Researcher: The target is a cytoplasmic protein from Bacteria candidate phyla: MPDRFFIGSCNLDLHVDSCQSLKDKRRIITSLKEKVKNRYNVAMCEFGDLSLWQRTRLGVVTCGNNKQHVDSSLKAVLDYIRKFRAISVVDFDIHVS

The starting antibody Fv, numbered sequentially along each chain, is: VH: QVQLQESGPGLVKPSETLSLTCTVSGFSIHFQLFHWVRQAPGKGLEWLGVITSNGFALYNTPFTSRLTISVDTSKNQFSLKLSSVTAADTAVYYCARRTAGSRGHWGQGTLVTVSS VL: EIVLTQSPDFQSVTPKEKVTITCRASQSVFSNLHWYQQKPDQSPKLLIKHVKLNESGIPSRFSGSGSGTDFTLTINSLEAEDAATYYCQQRQEDSRTFGQGTKLEIK

Here is the predicted structure of the unmutated complex.
């Protein structure tokens, strides 16, 4: 049988409420990343808008042997992130390859 | 299949407020992003803004003083108000929705003419 | 504001030919560059996201490339239904902007 290996990513564009400094933003984003990684089997990085106080871009990556399961896991992560009251998701893209 | 329908007056007088509503069929309680885009006759696309289902809005910079986007999740509607309009605001206005589970879907557009 | 300049503005094309459309940004948009298609009298449709990722249901004859400030949309074997106006869009800044458009017509 051919090997089945799928990589999924979620690209997130976030607004972070009420930050007065980069330190405030980093505290909130670090907490978000820790909570997501504790709940879901994903890797995460902050990769954009690093110098802005109220904006950031996050990448979320996971893998699996079932394309629909990888897709569903990323959708669940997105739904979980939207529950954080300090965070607004202003754009996203999910891709599974 | 999700369907979006723009509605509102086709004619607005200069200096008044342009108001449009987008009604979304195919209810979803999941995360959604709602966009407004316009296109002047014979011209290109212009992004106006986005709103989350929780009401957080982000606007294209030239419109921040004149534009309000709002959402009413109980009616599956989101709205646009553009104040102090001029002839330059004459365009086809499109609404669009994105969710985690589907490609973005656009309304068919509605022409709004700003004229005396 | 990030200005996107497309080239050409207009091109008359022959079916089965390879077509290339360029988009140049006034400053880096990294990979936050997307392509839309708008057929006459229709709403726009997303073709390609993040430079090179075809949206679901988009034929493989469409491809994208580039990074930073210079990007290309390629149609490898044009079909008659590809006659449309093509727009690039950047989402790097809150003021998300489109290019001026490139209109393709069949000869």
């Amino acid at each position: 049988m051919p090997d089945r290996f799928f990589i999924g990513s979620c690209n997130l564009d976030l607004h972070v409420d009420s930050c007065q400094s980069l330190k405030d933003k980093r505290r909130i984003i670090t907490s978000l990343k820790e909570k997501v990684k504790n709940r879901y089997n994903v890797a995460m990085c902050e990769f954009g808008d690093l110098s802005l106080w109220q904006r950031t871009r996050l990448g979320v990556v996971t893998c699996g042997n079932n394309k629909q399961h990888v897709d569903s896991s990323l959708k669940a992560v997105l739904d979980y992130i939207r529950k954080f009251r300090a965070i607004s998701v202003v754009d996203f893209d999910i891709h599974v390859s | 299949q999700v369907q979006l329908q723009e509605s509102g007056p086709g004619l607005v007088k200069p200096s008044e407020t342009l108001s449009l509503t987008c009604t979304v069929s195919g209810f979803s309680i999941h995360f959604q992003l709602f966009h407004w885009v316009r296109q002047a006759p014979g011209k290109g696309l212009e992004w106006l803004g986005v709103i989350t289902s929780n009401g957080f809005a982000l606007y294209n910079t030239p419109f921040t003083s004149r534009l309000t986007i709002s959402v009413d999740t109980s009616k599956n509607q989101f709205s646009l108000k553009l104040s102090s309009v001029t002839a330059a605001d004459t365009a086809v206005y499109y609404c669009a929705r994105r969710t985690a589970g589907s490609r973005g879907h656009w309304g068919q557009g509605t022409l709004v003419t700003v004229s005396s | 504001e990030i200005v996107l300049t497309q080239s050409p503005d207009f091109q008359s094309v022959t079916p089965k030919e390879k077509v290339t459309i360029t988009c140049r940004a006034s400053q880096s948009v990294f990979s936050n560059l997307h392509w839309y298609q708008q057929k006459p009298d229709q709403s726009p449709k997303l073709l390609i996201k993040h430079v090179k990722l075809n949206e679901s249901g988009i034929p493989s004859r469409f491809s994208g490339s580039g990074s930073g400030t210079d990007f290309t949309l390629t149609i490898n074997s044009l079909e008659a239904e590809d006659a449309a106006t093509y727009y690039c869009q950047q989402r790097q800044e809150d003021s998300r902007t489109f290019g001026q458009g490139t209109k393709l017509e069949i000869k």

Modeller: All the structures and binding effects here come from computation, not measurement.

Researcher: VH F56 in CDR-H2 rests against target H15, S88 and V90. Is the F56→Y mutant predicted to bind more strongly?

Modeller: No, it appears comparable, so the parent stays. Tyrosine keeps that packing and adds a hydrogen bond to target H15. The ring common to both residues probably does the useful work.

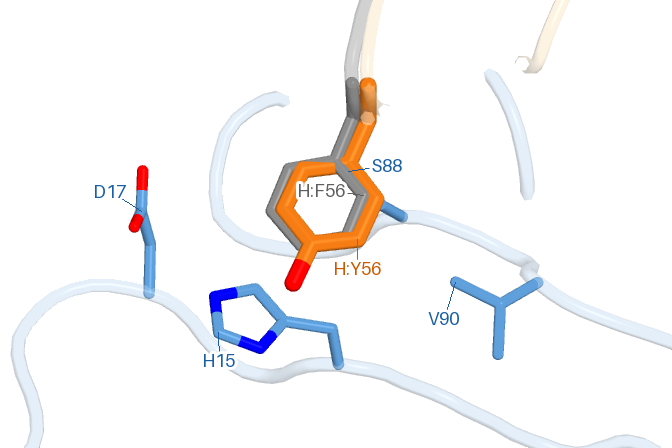
VH F56→Y, with the old side chain gray, the new one orange, and target H15, D17, S88 and V90 blue. The close-ups each come from a single predicted structure, whose polar contacts are dashed; the discussion ignores those that don't recur across predictions.

Researcher: VH L33 in CDR-H1 lies against target V90, D91 and F92. Is predicted binding better with L33→F?

Modeller: No, far worse, and leucine stays. The mutant cannot be placed reliably, so its contacts are unknown. A bulky ring may not fit so close to the target's strand.

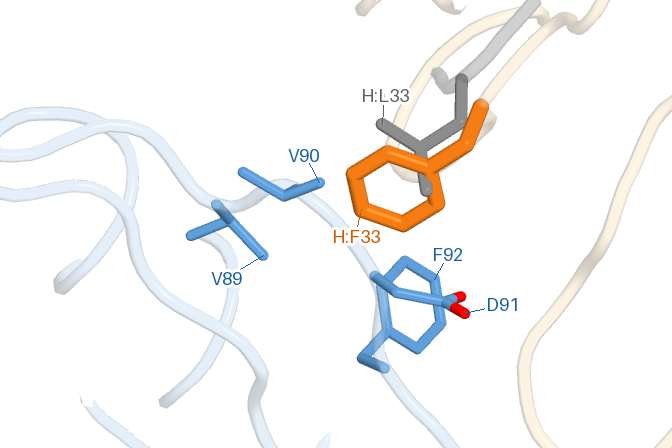
VH L33→F with target V89, V90, D91 and F92.

Researcher: VL E93 in CDR-L3 only grazes target R57. Is E93→S expected to increase affinity?

Modeller: Yes, an increase is expected, and this mutant becomes the parent. Serine makes no consistent target contact, and VL R96 loses its salt bridge to target D91, so the contacts don't explain the gain.

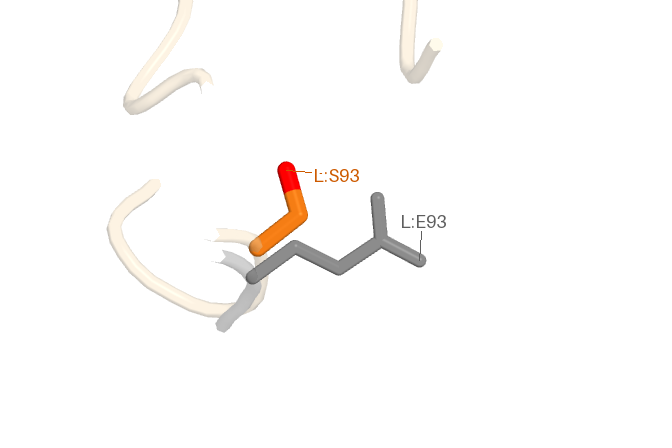
VL E93→S, with no target residue near enough to draw.

Researcher: VH L58 in CDR-H2 leans on target V90. Does L58→E leave the target more firmly bound in the predictions?

Modeller: No, far less firmly, so leucine is kept. No trustworthy pose emerges. A carboxylate is costly to pull out of water, and a nonpolar valine presumably offers it nothing in return.

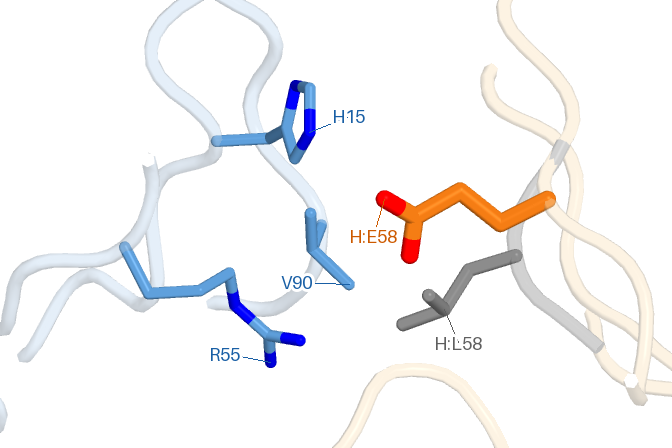
VH L58→E with target H15, R55 and V90.

Researcher: VL L53 in CDR-L2 sits against target H95. Summarise the predicted consequence of L53→R.

Modeller: Enhanced binding, and it joins VL E93→S in the parent. Arginine still lies against target H95, now hydrogen-bonds to it, and forms a salt bridge with target D93. Elsewhere, VH A100 gains contact with target F92, while VH L33 loses contact with target D91 and VH R98 loses its bridge to target D93. The benefit likely comes from a long side chain that preserves packing while bringing positive charge to an acidic strand.

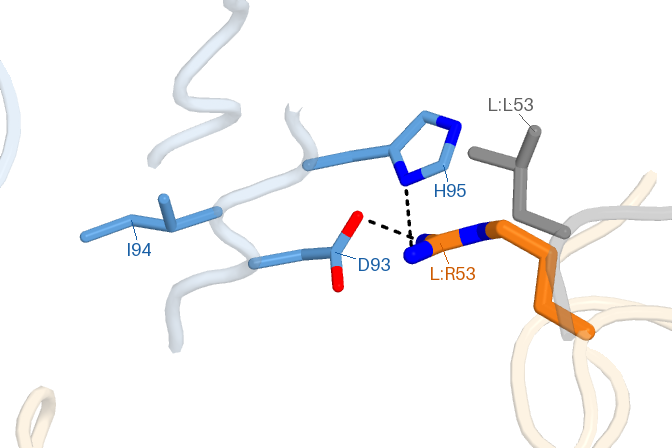
VL L53→R with target D93, I94 and H95.

Researcher: VL R96 in CDR-L3 hydrogen-bonds to the backbone of target V90. Is the R96→Y mutant predicted to bind more strongly?

Modeller: No, it appears to bind much more weakly, and is dropped. Tyrosine merely brushes target D13, V90 and D91. VL R91 gains a salt bridge to target D91, but that apparently cannot replace the backbone hydrogen bond.

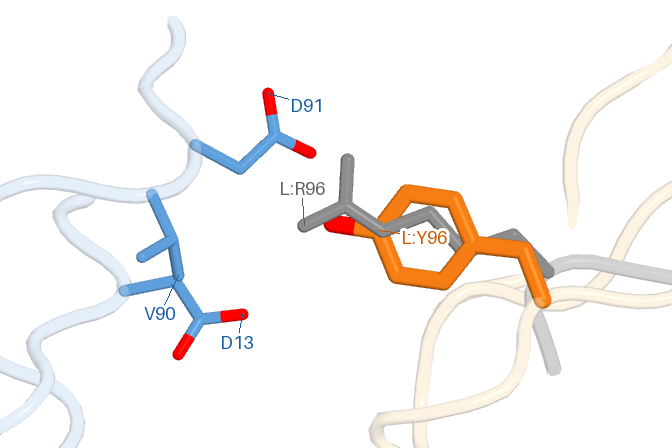
VL R96→Y with target D13, V90 and D91.

Researcher: VH G101 in CDR-H3 hardly reaches target K75. Is modelled binding better with G101→V?

Modeller: No, about the same, so glycine stays. Valine also just skims target K75, although VH A100 gains a hydrogen bond to that residue through its backbone. Position 101 seems too peripheral for extra bulk to matter.

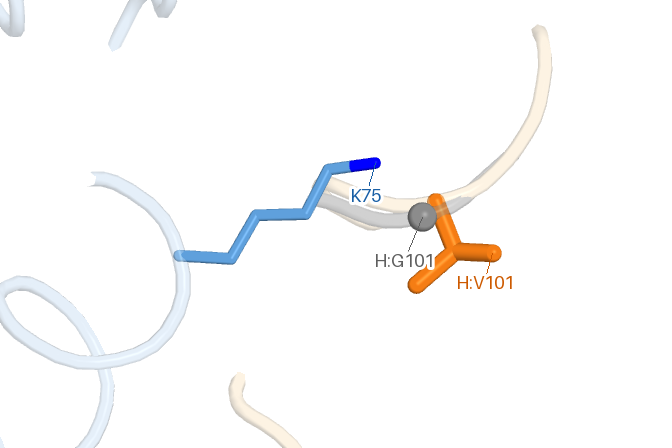
VH G101→V with target K75.

Researcher: VH A100 in CDR-H3 nestles against target K75 and F92. Is A100→Q expected to increase affinity?

Modeller: No change is expected, and the parent stands. Glutamine contacts target K75 and L78 instead, and hydrogen-bonds to target D79 and the K75 backbone. Those bonds may only repay the cost of taking its amide out of water.

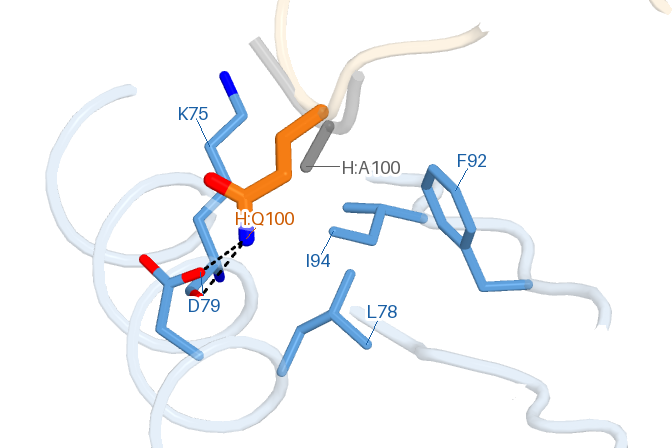
VH A100→Q with target K75, L78, D79, F92 and I94.

Researcher: VL D94 in CDR-L3 forms a salt bridge with target R55. I'm curious whether the D94→M mutant is predicted to hold the target more firmly than the parent.

Modeller: No, far less firmly, so aspartate remains. Methionine lies along target R55 but cannot pair with its charge. New salt bridges from VL K49 to target D93 and from VL R96 to target D91 fail to compensate, which suggests that this particular charge pair matters.

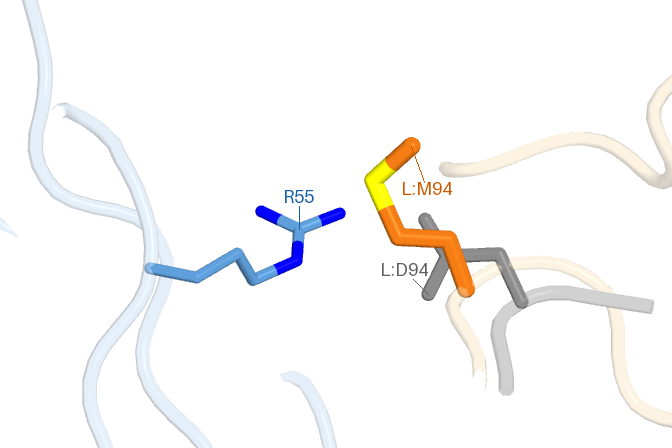
VL D94→M with target R55.

Researcher: In the parent, VL R91 in CDR-L3 makes only glancing contact with target R57 and D91. What is the computed consequence of R91→H?

Modeller: Reduced binding, so arginine is retained. Histidine has the same faint contacts, which leaves the loss unexplained. One possibility is that arginine's charge attracts the acidic strand from a distance, as a mostly neutral histidine would not.

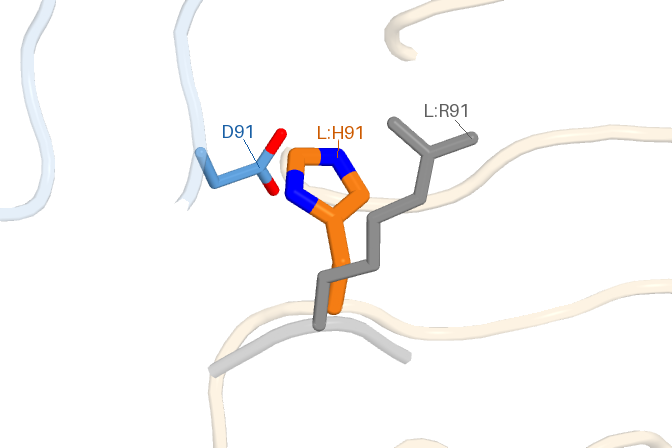
VL R91→H with target D91.

Researcher: Back at VH G101, on the fringe of target K75, is the G101→K mutant predicted to bind more strongly?

Modeller: No, it appears comparable and isn't carried forward. Lysine scarcely meets target K75, while VL R96 picks up contact with target D91. As with valine, the side chain probably engages too little to help or harm.

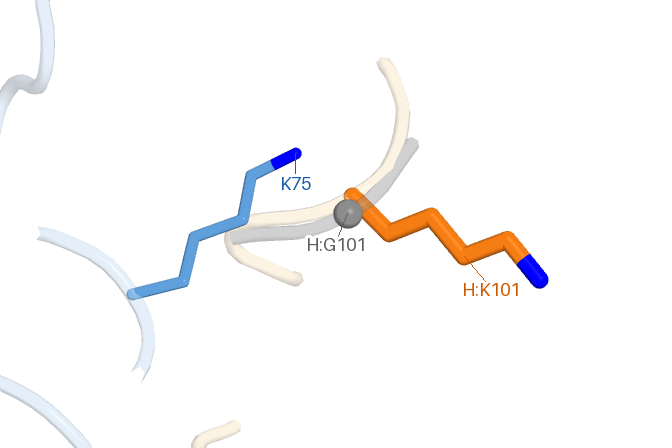
VH G101→K with target K75.

Researcher: VH N54 in CDR-H2 lightly brushes target R82. Is predicted binding better with N54→R?

Modeller: No, about the same, so asparagine stays. Arginine hydrogen-bonds to target S88 and to the backbone of target R82 and I87. Immobilising a flexible, well-hydrated side chain may cancel what those bonds provide.

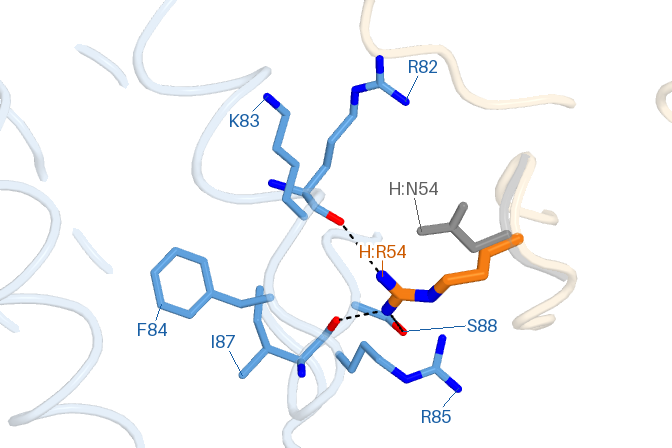
VH N54→R with target R82, K83, F84, R85, I87 and S88.

Researcher: VL R53 pairs with target D93, and both touches and hydrogen-bonds to target H95. Is R53→Q expected to increase affinity?

Modeller: No, a decrease is expected, and arginine stays. Glutamine keeps the packing against target H95 but loses both polar interactions. VH L33 regains contact with target D91, VH R98 bridges to target D93 again, and VL K49 hydrogen-bonds to the target I94 backbone, without making up the difference. Leucine and glutamine both offer only packing here and both trail arginine, pointing to its salt bridge and hydrogen bond as the likely advantage.

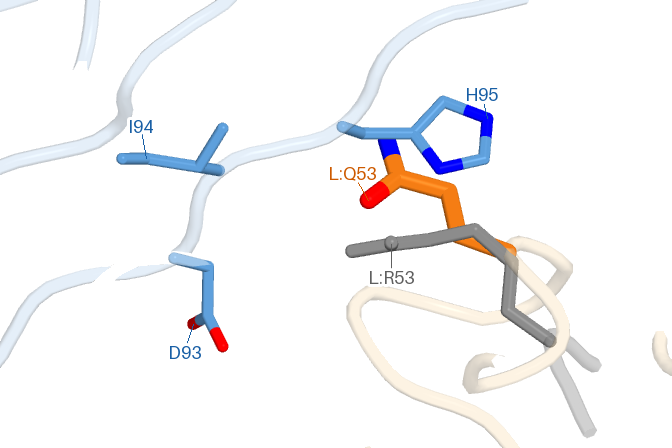
VL R53→Q with target D93, I94 and H95.

Researcher: Returning to VH A100, against target K75 and F92, does A100→V leave the target more firmly bound in the model?

Modeller: No, about as firmly, so alanine is kept. Valine preserves both contacts and adds target L78. Together with glutamine, it suggests that this position has spare room but little reward for filling it.

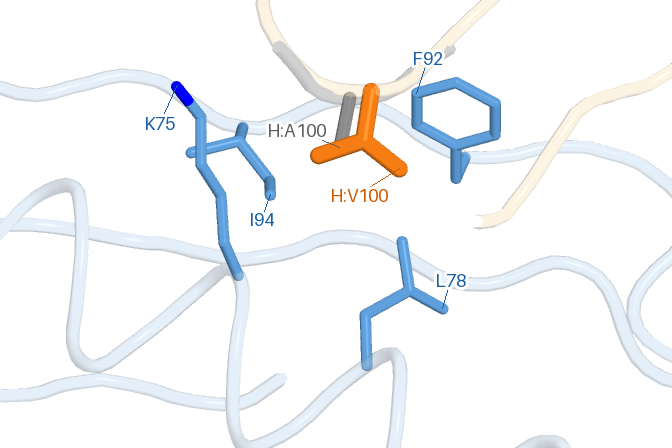
VH A100→V with target K75, L78, F92 and I94.

Researcher: VH F31 in CDR-H1 sits among target L78, R82, V89 and F92, and its backbone hydrogen-bonds to target D79. Summarise the predicted effect of F31→R.

Modeller: Greatly reduced binding, so phenylalanine remains. Arginine lies against target D79 in a salt bridge, and its backbone hydrogen-bonds to target R82, but the ring's packing is gone. Hydrogen bonds from VH I29 to target R82 and VH H30 to target D79 also disappear, though VH L33 gains contact with target D91 and VL K49 bridges to target D93. This largely nonpolar patch between helix and strand probably needs a hydrophobic occupant, which may also position the surrounding CDR.

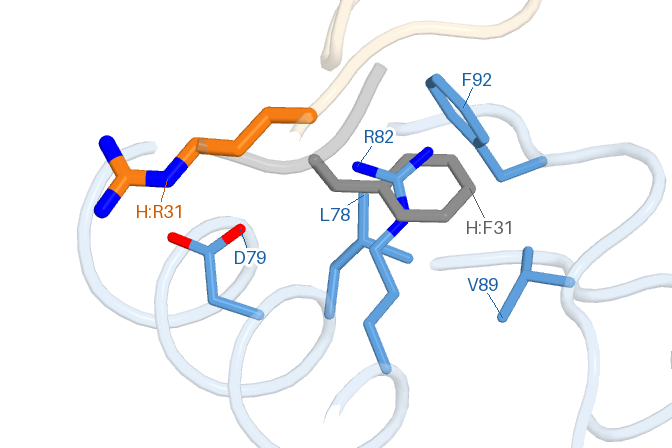
VH F31→R with target L78, D79, R82, V89 and F92.

Researcher: VH T99 in CDR-H3 just grazes target F92. Is the T99→L mutant predicted to bind more strongly?

Modeller: No, it appears to bind far more weakly, and threonine stays. Leucine has no lasting target contact, and losing so faint a touch doesn't explain the drop. Threonine might help shape the loop that presents VH R98 and A100.

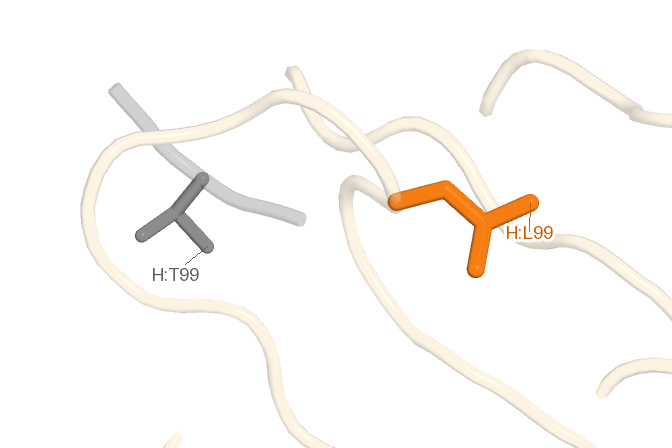
VH T99→L, with the parent laid onto the new pose and no target residue near enough to draw.

Researcher: Which design comes out best overall?

Modeller: The one carrying VL E93→S and VL L53→R. It has a confidently modelled interface and is predicted to bind far better than the start: VH: QVQLQESGPGLVKPSETLSLTCTVSGFSIHFQLFHWVRQAPGKGLEWLGVITSNGFALYNTPFTSRLTISVDTSKNQFSLKLSSVTAADTAVYYCARRTAGSRGHWGQGTLVTVSS VL: EIVLTQSPDFQSVTPKEKVTITCRASQSVFSNLHWYQQKPDQSPKLLIKHVKRNESGIPSRFSGSGSGTDFTLTINSLEAEDAATYYCQQRQSDSRTFGQGTKLEIK

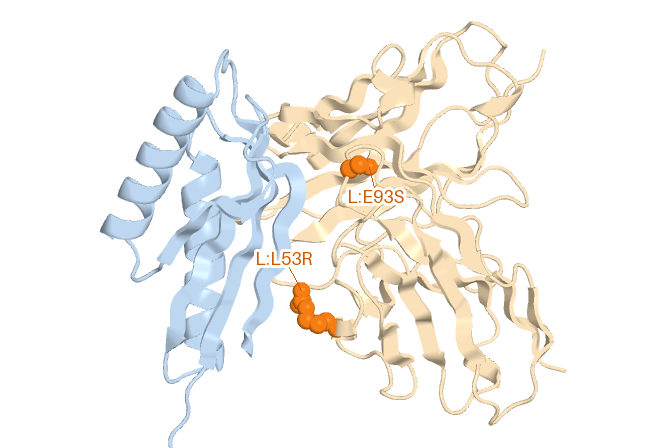
The whole final complex, with the target pale blue, the binder pale orange, and the side chains from VL E93→S and L53→R as orange spheres.

Researcher: What does this target want from a binder?

Modeller: The predictions favor nonpolar packing beside well-placed charges. The packing comes from VH: an aromatic ring at 31 between the target's helix and strand, leucines at 33 and 58 against target V90, and phenylalanine or tyrosine at 56. For polar contacts, they favor arginine at VL 53 for target D93 and H95, aspartate at VL 94 for target R55, and arginine at VL 96 for the target V90 backbone. VH R98 engages target D91 and F92, though no substitution tests it. They also prefer threonine at VH 99, arginine at VL 91 and serine at VL 93, for reasons the contacts don't reveal.

They disfavor charged replacements at VH 31 and 58, a larger ring at VH 33, leucine at VH 99, and giving up the charged residues at VL 53, 91, 94 and 96. VH 54, 100 and 101 tolerate the substitutions tried, but added contacts there bring no predicted gain.